# Reading an antibody interface on a DUF2283 domain protein, one mutation at a time

The surface in question is a mixed patch: strand residues, a loop carrying an arginine, and part of a helix, with greasy, polar and charged side chains close together. It belongs to a DUF2283 domain-containing protein from the Asgard group, and the binder covering it is an antibody Fv. Every structure and every binding effect described here was calculated by computer; none was measured in a laboratory.

Target sequence: MNISYDRVADALYIKFSNENIAESDEISDGIILDYNKDGKIIGIEILNYSKRNIDLNKLIMLHEEEIVAEVAVCR

Starting design, heavy then light chain: VH: EVQLVQSGAEVKKPGESLRISCKGSGYKFNDHLVEWVRQMPGKGLEWMGDINADISDTNYSPSFQGHVTISADKSISTAYLQWSSLKASDTAMYYCARFGSSELPAFDYWGQGTLVTVSS VL: DIVMTQTPLSLPVTPGEPASISCKSSQSLLYSKSGKNYLTWYLQKPGQSPQLLIYWASNRASGVPDRFSGSGSGTDFTLKISRVEAEDVGVYYCQNGLNEPLTFGQGTKLEIK

Predicted starting complex, target first:
Amino acid sequence: MNISYDRVADALYIKFSNENIAESDEISDGIILDYNKDGKIIGIEILNYSKRNIDLNKLIMLHEEEIVAEVAVCR
Amino acid sequence: EVQLVQSGAEVKKPGESLRISCKGSGYKFNDHLVEWVRQMPGKGLEWMGDINADISDTNYSPSFQGHVTISADKSISTAYLQWSSLKASDTAMYYCARFGSSELPAFDYWGQGTLVTVSS
Amino acid sequence: DIVMTQTPLSLPVTPGEPASISCKSSQSLLYSKSGKNYLTWYLQKPGQSPQLLIYWASNRASGVPDRFSGSGSGTDFTLKISRVEAEDVGVYYCQNGLNEPLTFGQGTKLEIK
Repeated sequence: MNISYDRVADALYIKFSNENIAESDEISDGIILDYNKDGKIIGIEILNYSKRNIDLNKLIMLHEEEIVAEVAVCR
Repeated sequence: EVQLVQSGAEVKKPGESLRISCKGSGYKFNDHLVEWVRQMPGKGLEWMGDINADISDTNYSPSFQGHVTISADKSISTAYLQWSSLKASDTAMYYCARFGSSELPAFDYWGQGTLVTVSS
Repeated sequence: DIVMTQTPLSLPVTPGEPASISCKSSQSLLYSKSGKNYLTWYLQKPGQSPQLLIYWASNRASGVPDRFSGSGSGTDFTLKISRVEAEDVGVYYCQNGLNEPLTFGQGTKLEIK
């Protein structure tokens, strides 16, 4: 799992796999899931990151399925 | 009040290692990137790279990639700039600075600088 | 890398007179999604650390006097001082904030003549 932040876009990216992105789906406002060809989640994009109350210390302790669930309910 | 306090001046010889520090106070250290900037004697400012201590994400200028290491210890609100093998051309003033935010995308507070002198 | 070119490199000014510094970037600093120009100005007074003056090309940082103004878009930017004071002496730097490496201009030394 790799996490990076884009200071200009105010976007956080969580990468679970080096696989190519086949599809992306915005599951809520500014939360985007990236999928491989088999429909497995391989990344998460979080827009307007600085304006959200996301606890990265909590997220880095979770497995990828738990991270997706936690982020999916964030507003 | 926001402050960045850097470690003291260093006098070194070529080939020696060195780590200098930058301690932030008066703000949430993990909410801001720490930037490193070199100023060679009589010269301008050069961006070296930065670190997001919260996620341990480092970015380097191509000019410094592989020559320096940027790191942080967020438990003590401190960032580091490190050389494994100093060159005489590393003689310079080194500043740390805080990146403000996506709404203030600039280096809004600067440390006092650390003078590094590398000579035979 | 985005190359930042400042002119002039040396700027002698009589106190009370205006000053103008040009900064040109080799690529546009306009971020299309926000419409903001990621161009920053700093002042380094003699013997001091740099200090923030202007961000997003025209926004004054907190505590910066209103005699300082920034303008421009895309690749061409200007810092203006409406009436130069003795405390304004130092080296002015523009900086690309759009793309890493976050390159600086070479600096403009403002001095009282």

Binder residues carry the prefix H: (heavy chain) or L: (light chain), and each chain is numbered sequentially. Target residues are called the target's.

In the starting model, the target's R7 sits amid three acids, H:E35, H:D50 and L:E100. H:I55 covers the target's I3, S4 and L56, H:E103 pairs with K51, and L:Y31 and L:Y38 rest against V8. Each variant below changes the running best, which at first is this starting design.

## 1. L:G97->D

Problem: L:G97 lies in CDR-L3 and has no side chain. What does the L:G97->D mutation, which adds a negative charge, do to the binder's predicted affinity for the target?

Solution: It is predicted to lower it, so the starting design remains the running best. G97 makes only slight contact with the target's V8, and the model cannot place D97 with confidence. A likely reason is that a charged group gains little beside a hydrophobic valine.

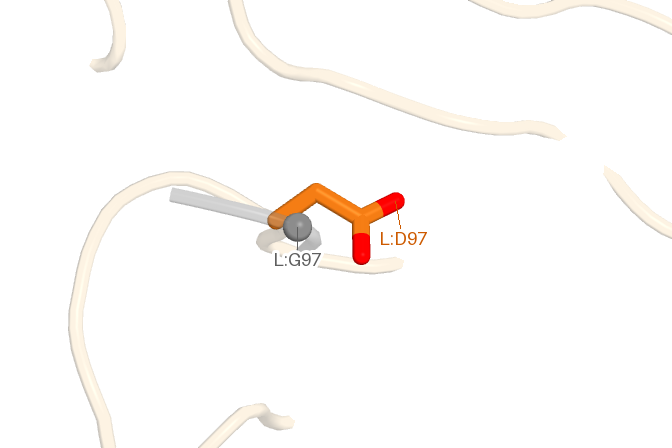
L:G97->D, with the old side chain in gray and the new one in orange; no target residue is close enough to be drawn in its blue. Here and below, any dashes link polar atoms that lie close in one sampled model; the text counts only contacts that most of the models share.

## 2. H:I55->S

Problem: H:I55 is a greasy residue in CDR-H2. Does H:I55->S, which leaves a small polar side chain, weaken binding in the model?

Solution: Yes, the variant is predicted to bind less well, and the running best stands. I55 nestles against the target's I3, S4 and L56, whereas the position of S55 is uncertain. Serine probably offers too little hydrophobic surface to replace isoleucine beside I3 and L56.

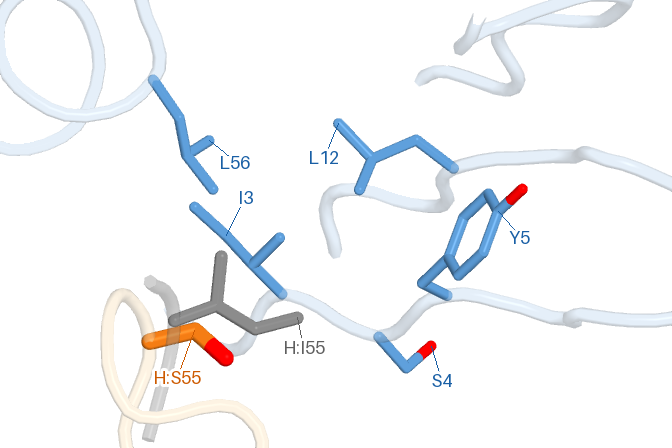
H:I55->S, shown with the target's I3, S4, Y5, L12 and L56.

## 3. H:S102->Y

Problem: H:S102 is a small polar residue in CDR-H3. Does H:S102->Y, a much larger aromatic, disrupt the binder's association with the target?

Solution: No, the predicted association is essentially unaffected, and the running best is kept. S102 hydrogen-bonds to the target's D10 and S50. Y102 gives up both bonds but lies against both residues, so the broader contact may offset the lost polar ones.

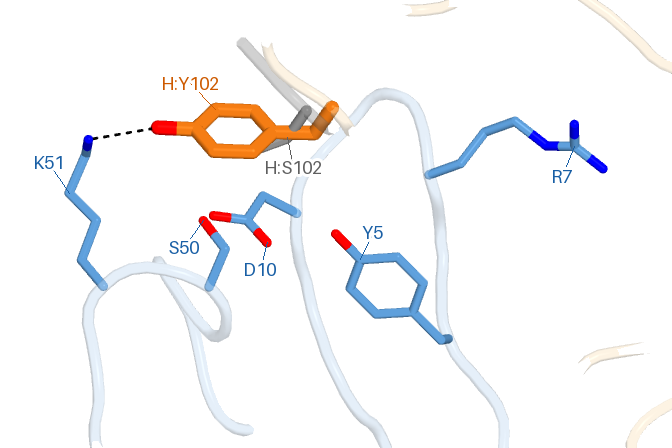
H:S102->Y, shown with the target's Y5, R7, D10, S50 and K51.

## 4. H:I55->E

Problem: Back at H:I55 in CDR-H2, the replacement is now a longer, negatively charged side chain. Is the H:I55->E variant worth pursuing for binding?

Solution: No, it is predicted to bind worse, and the running best is unchanged. The isoleucine's contacts with the target's I3, S4 and L56 have no reliable successor, since E55 is not confidently placed. Glutamate has more length than serine, but its charge is probably a poor match for I3 and L56.

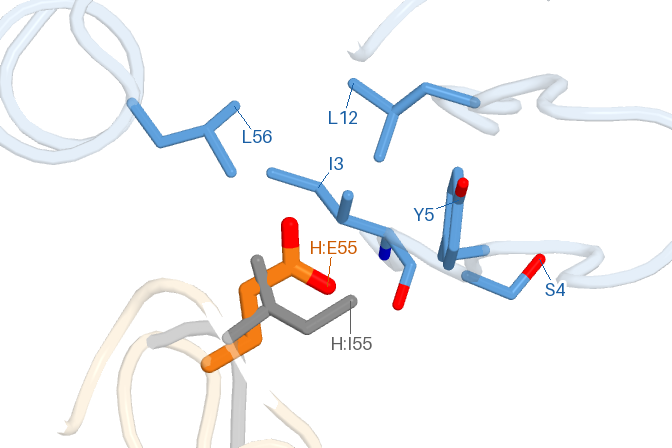
H:I55->E, with the variant laid onto the earlier design's pose and the target's I3, S4, Y5, L12 and L56 drawn.

## 5. H:N52->F

Problem: H:N52 is a polar residue in CDR-H2. What does H:N52->F, a swap to a large aromatic, do to predicted affinity?

Solution: It is predicted to raise it, and the F52 design becomes the running best. N52 only grazes the target's Y5, while F52 lies against both Y5 and Y49. An aromatic ring plausibly suits a spot flanked by two tyrosines. The gain comes even though H:S102 loses its hydrogen bond to S50 in this model.

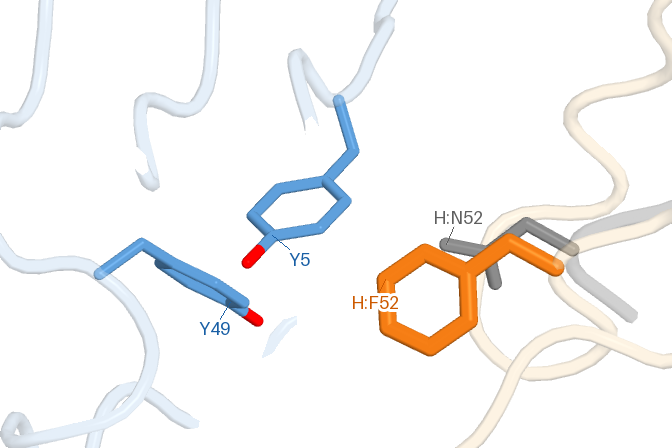
H:N52->F, shown with the target's Y5 and Y49.

## 6. L:L102->F

Problem: L:L102 is a hydrophobic residue in CDR-L3. Does L:L102->F, which keeps the greasy character but adds bulk, weaken binding?

Solution: No, predicted binding looks unaffected, and the running best stays. L102 has slight contact with the target's R7, and F102 makes a fuller one. In the same model L:E100 loses its salt bridge with R7, so one contact may simply be traded for another.

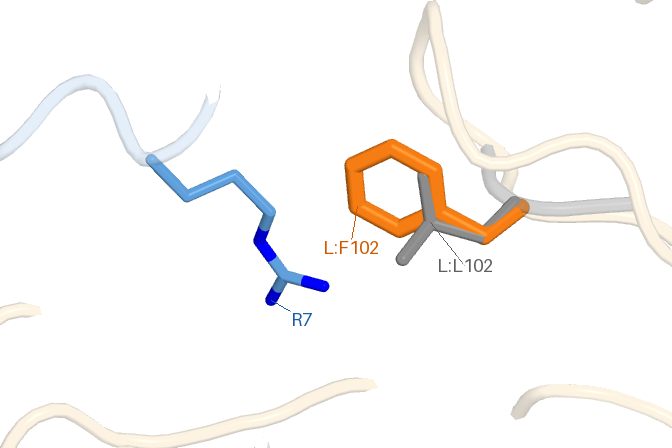
L:L102->F, shown with the target's R7.

## 7. H:D54->Q

Problem: H:D54 is an acid in CDR-H2. Does H:D54->Q, which removes the charge and lengthens the side chain, disrupt association with the target?

Solution: No, association is predicted to improve, and the design with F52 and Q54 is the new running best. D54 has only marginal contact with the target's Y49 and L56. Q54 hydrogen-bonds to Y49 and lies against L56. A longer, uncharged side chain that is still polar may suit this pairing of a tyrosine and a leucine.

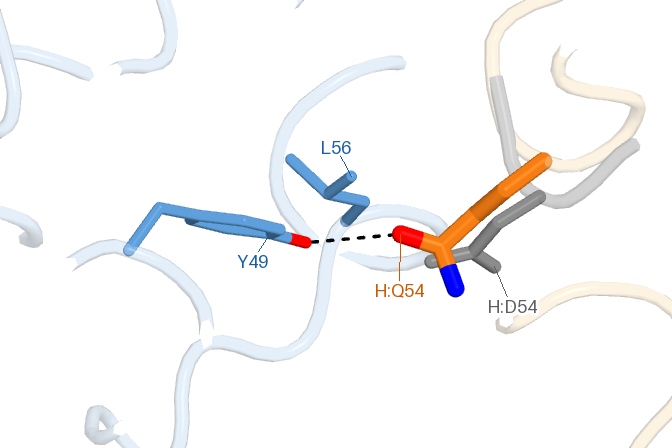
H:D54->Q, shown with the target's Y49 and L56.

## 8. H:S102->K

Problem: H:S102 in CDR-H3 is tested again, this time with a long, positively charged side chain. Is the H:S102->K variant worth pursuing for binding?

Solution: No, it is predicted to bind worse, and the running best holds. S102's hydrogen bonds to the target's D10 and S50 disappear. K102 still touches D10 and gains a hydrogen bond to N48. Opposite charges at D10 might have been expected to help, and the contacts do not explain why they fail to.

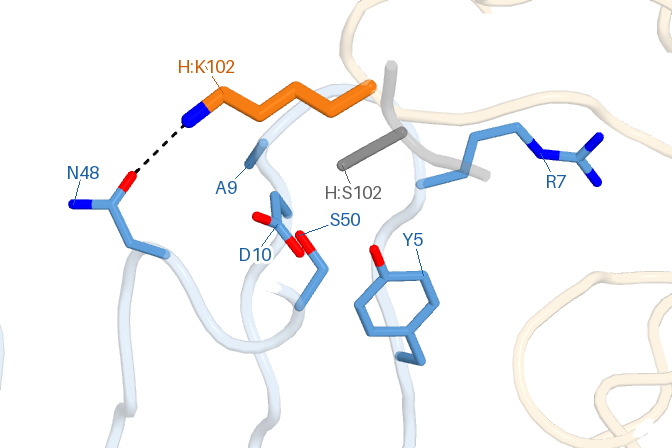
H:S102->K, shown with the target's Y5, R7, A9, D10, N48 and S50.

## 9. L:L102->R

Problem: L:L102 in CDR-L3 now gives way to a long, positively charged residue. What does L:L102->R do to predicted affinity?

Solution: It is predicted to lower it by a large margin, and the running best remains in place. The leucine has light contact with the target's R7, and R102 has no dependable position. Two arginines carry like charges, so repulsion is a reasonable inference, especially as phenylalanine at this position is tolerated.

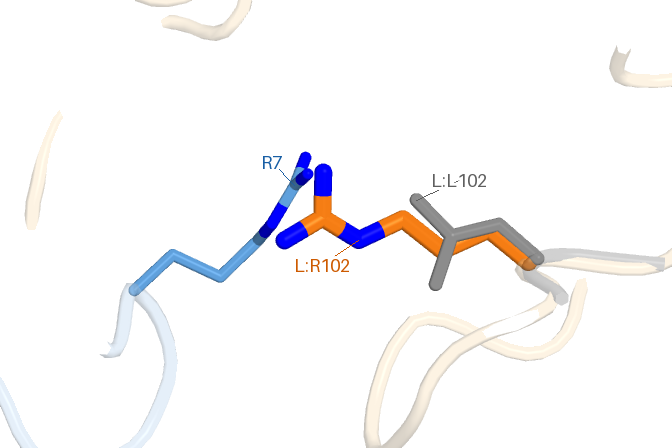
L:L102->R, with the variant laid onto the earlier design's pose and the target's R7 drawn.

## 10. H:S102->T

Problem: Threonine differs from serine by one extra methyl group. Does H:S102->T, in CDR-H3, weaken binding?

Solution: No, predicted binding is about the same, and the running best is retained. T102 still touches the target's D10 but makes neither of the hydrogen bonds that S102 forms with D10 and S50. Since Y102 also loses both without a predicted penalty, those bonds may contribute little.

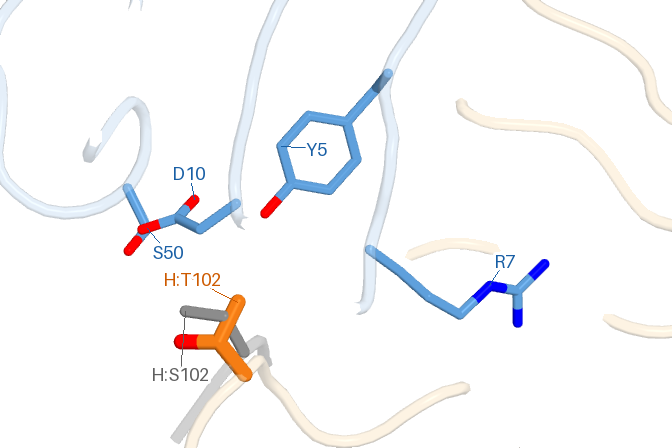
H:S102->T, shown with the target's Y5, R7, D10 and S50.

## 11. H:F52->V

Problem: H:F52, the CDR-H2 aromatic introduced earlier, is swapped for a smaller hydrophobic residue. Does H:F52->V disrupt association with the target?

Solution: Yes, association is predicted to weaken, so F52 stays in the running best. F52 lies against the target's Y5, while V52 keeps no lasting contact with the target. Valine is greasy too, which suggests that size, aromaticity or both matter here.

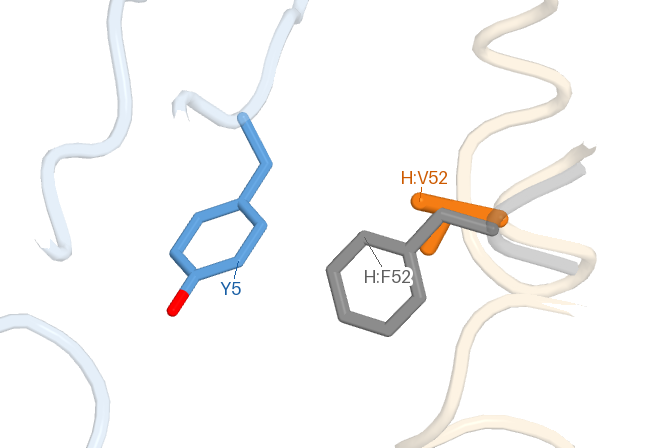
H:F52->V, shown with the target's Y5.

## 12. H:E35->L

Problem: H:E35 is an acid in CDR-H1. Is the H:E35->L variant, which replaces a charge with a greasy side chain, worth pursuing for binding?

Solution: No, it is predicted to bind far worse, and the running best keeps E35. The glutamate's salt bridge with the target's R7 vanishes, L35 makes no stable contact, and H:D50 loses its own bridge to R7. H:L33 shifts from Y5 to R7, and L:L102 also touches R7. Greasy contacts probably cannot make up for the missing negative charge beside an arginine.

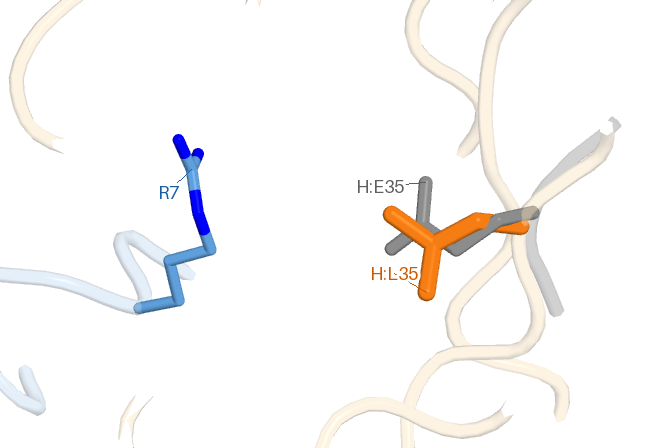
H:E35->L, shown with the target's R7.

## 13. L:E100->S

Problem: L:E100 is an acid in CDR-L3. What does L:E100->S, a short, neutral replacement, do to predicted affinity?

Solution: Nothing meaningful: affinity is predicted to hold steady, and the running best is not replaced. E100 forms a salt bridge with the target's R7, and S100 has no stable contact at all. With H:E35 and H:D50 also facing R7, this third acid may be partly redundant.

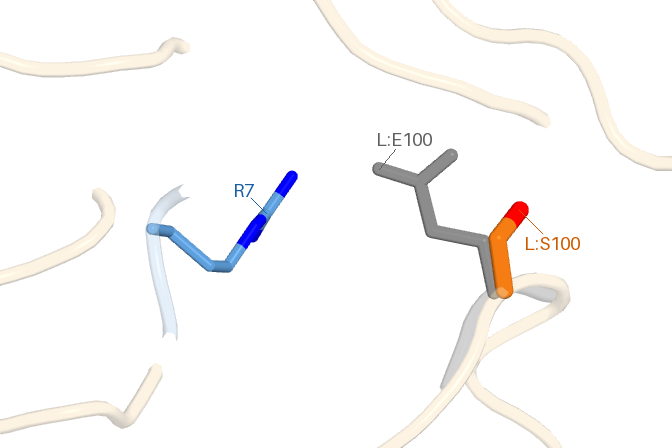
L:E100->S, shown with the target's R7.

## 14. L:E100->Q

Problem: Glutamine is nearly the same size as glutamate but carries no charge. Does L:E100->Q weaken binding?

Solution: No, binding is predicted to be much the same, and the running best carries on with E100. The salt bridge to the target's R7 is reduced to a faint contact from Q100. This agrees with the serine result: a neutral residue seems to be acceptable here.

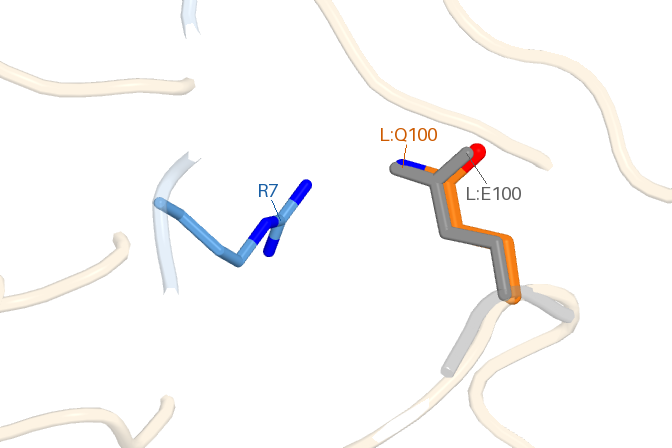
L:E100->Q, shown with the target's R7.

## 15. H:I55->N

Problem: H:I55 in CDR-H2 is tested with asparagine, polar but uncharged. Does H:I55->N disrupt the binder's association with the target?

Solution: Yes, association is predicted to suffer badly, and the running best keeps I55. The isoleucine lies against the target's I3 and S4, and the model is unsure where N55 goes. Serine, glutamate and asparagine all fail here, which points to a need for hydrophobic character.

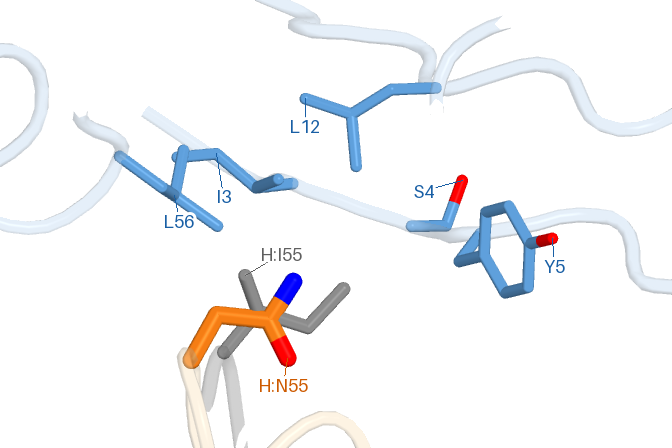
H:I55->N, shown with the target's I3, S4, Y5, L12 and L56.

## 16. L:E100->K

Problem: L:E100 in CDR-L3 now has its charge reversed. Is the L:E100->K variant worth pursuing for binding?

Solution: No, it is predicted to bind far worse, and the running best is left as it is. The salt bridge with the target's R7 is gone, and K100 cannot be positioned reliably. Losing the bridge alone costs little with serine or glutamine, so the likely culprit is the positive charge near R7.

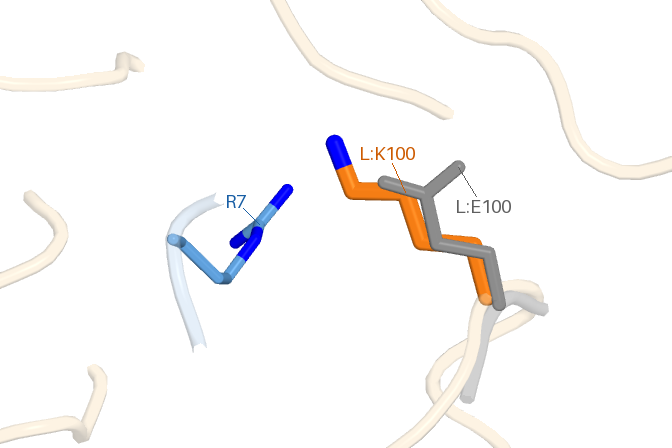
L:E100->K, with the variant laid onto the earlier design's pose and the target's R7 drawn.

## 17. H:D57->E

Problem: H:D57 is an acid in CDR-H2. What does H:D57->E, which keeps the charge and extends the side chain slightly, do to predicted affinity?

Solution: It is predicted to raise it, and the variant becomes the running best. Both side chains touch the target's S4 and hydrogen-bond to the backbone of Y5. What changes is next door: H:I55 now also reaches Y5 and L12. The added length may help the loop settle, but the contacts do not show how.

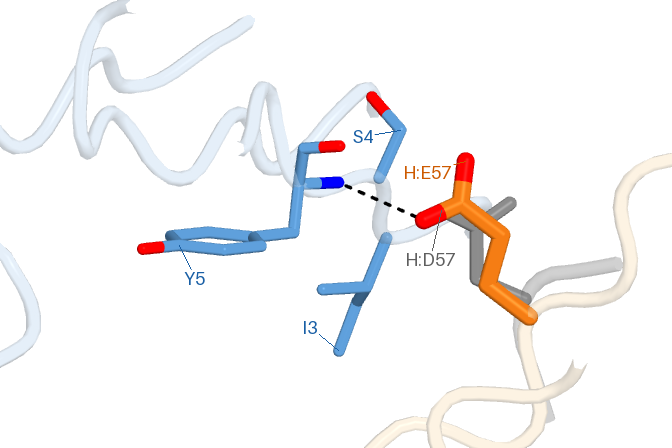
H:D57->E, shown with the target's I3, S4 and Y5.

## What this target wants from a binder

The overall best design carries H:N52->F, H:D54->Q and H:D57->E. It is predicted to bind far better than the starting design, though confidence in its modelled interface is only moderate.

Final design, heavy then light chain: VH: EVQLVQSGAEVKKPGESLRISCKGSGYKFNDHLVEWVRQMPGKGLEWMGDIFAQISETNYSPSFQGHVTISADKSISTAYLQWSSLKASDTAMYYCARFGSSELPAFDYWGQGTLVTVSS VL: DIVMTQTPLSLPVTPGEPASISCKSSQSLLYSKSGKNYLTWYLQKPGQSPQLLIYWASNRASGVPDRFSGSGSGTDFTLKISRVEAEDVGVYYCQNGLNEPLTFGQGTKLEIK

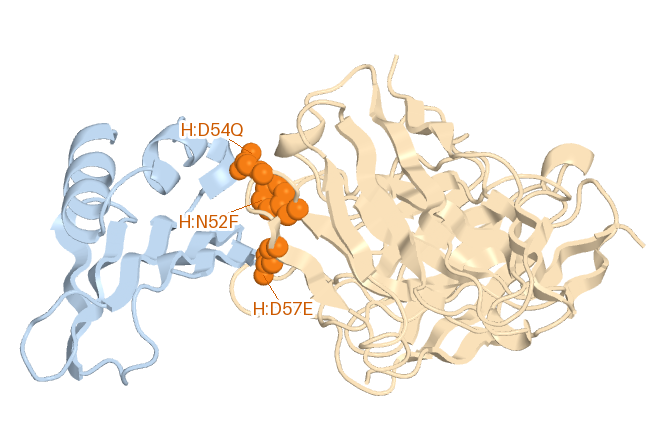
The whole final complex, with the target in pale blue, the binder in pale orange, and the side chains that differ from the start as orange spheres.

The predictions favor a CDR-H2 that is greasy at its center and polar around it. H:55 wants a hydrophobic side chain against the target's I3 and S4; serine, asparagine and glutamate should be avoided. H:52 favors a phenylalanine beside Y5, with asparagine and valine both weaker. H:54 prefers glutamine to aspartate near Y49 and L56, and H:57 prefers glutamate to aspartate, each on the strength of a single comparison.

Around the target's R7, negative charge is favored and added positive charge is not. H:E35 looks essential, at least against leucine. L:E100 can become neutral at little predicted cost, but not lysine, and L:102 accepts leucine or phenylalanine but not arginine.

Elsewhere, H:102 near D10 tolerates serine, threonine or tyrosine, while lysine is disfavored, and L:97 is better as glycine than as aspartate. The pairing of H:E103 with K51, and the contacts of L:Y31 and L:Y38 with V8, persist in the final model. None of those three residues was varied, so their importance remains an open question.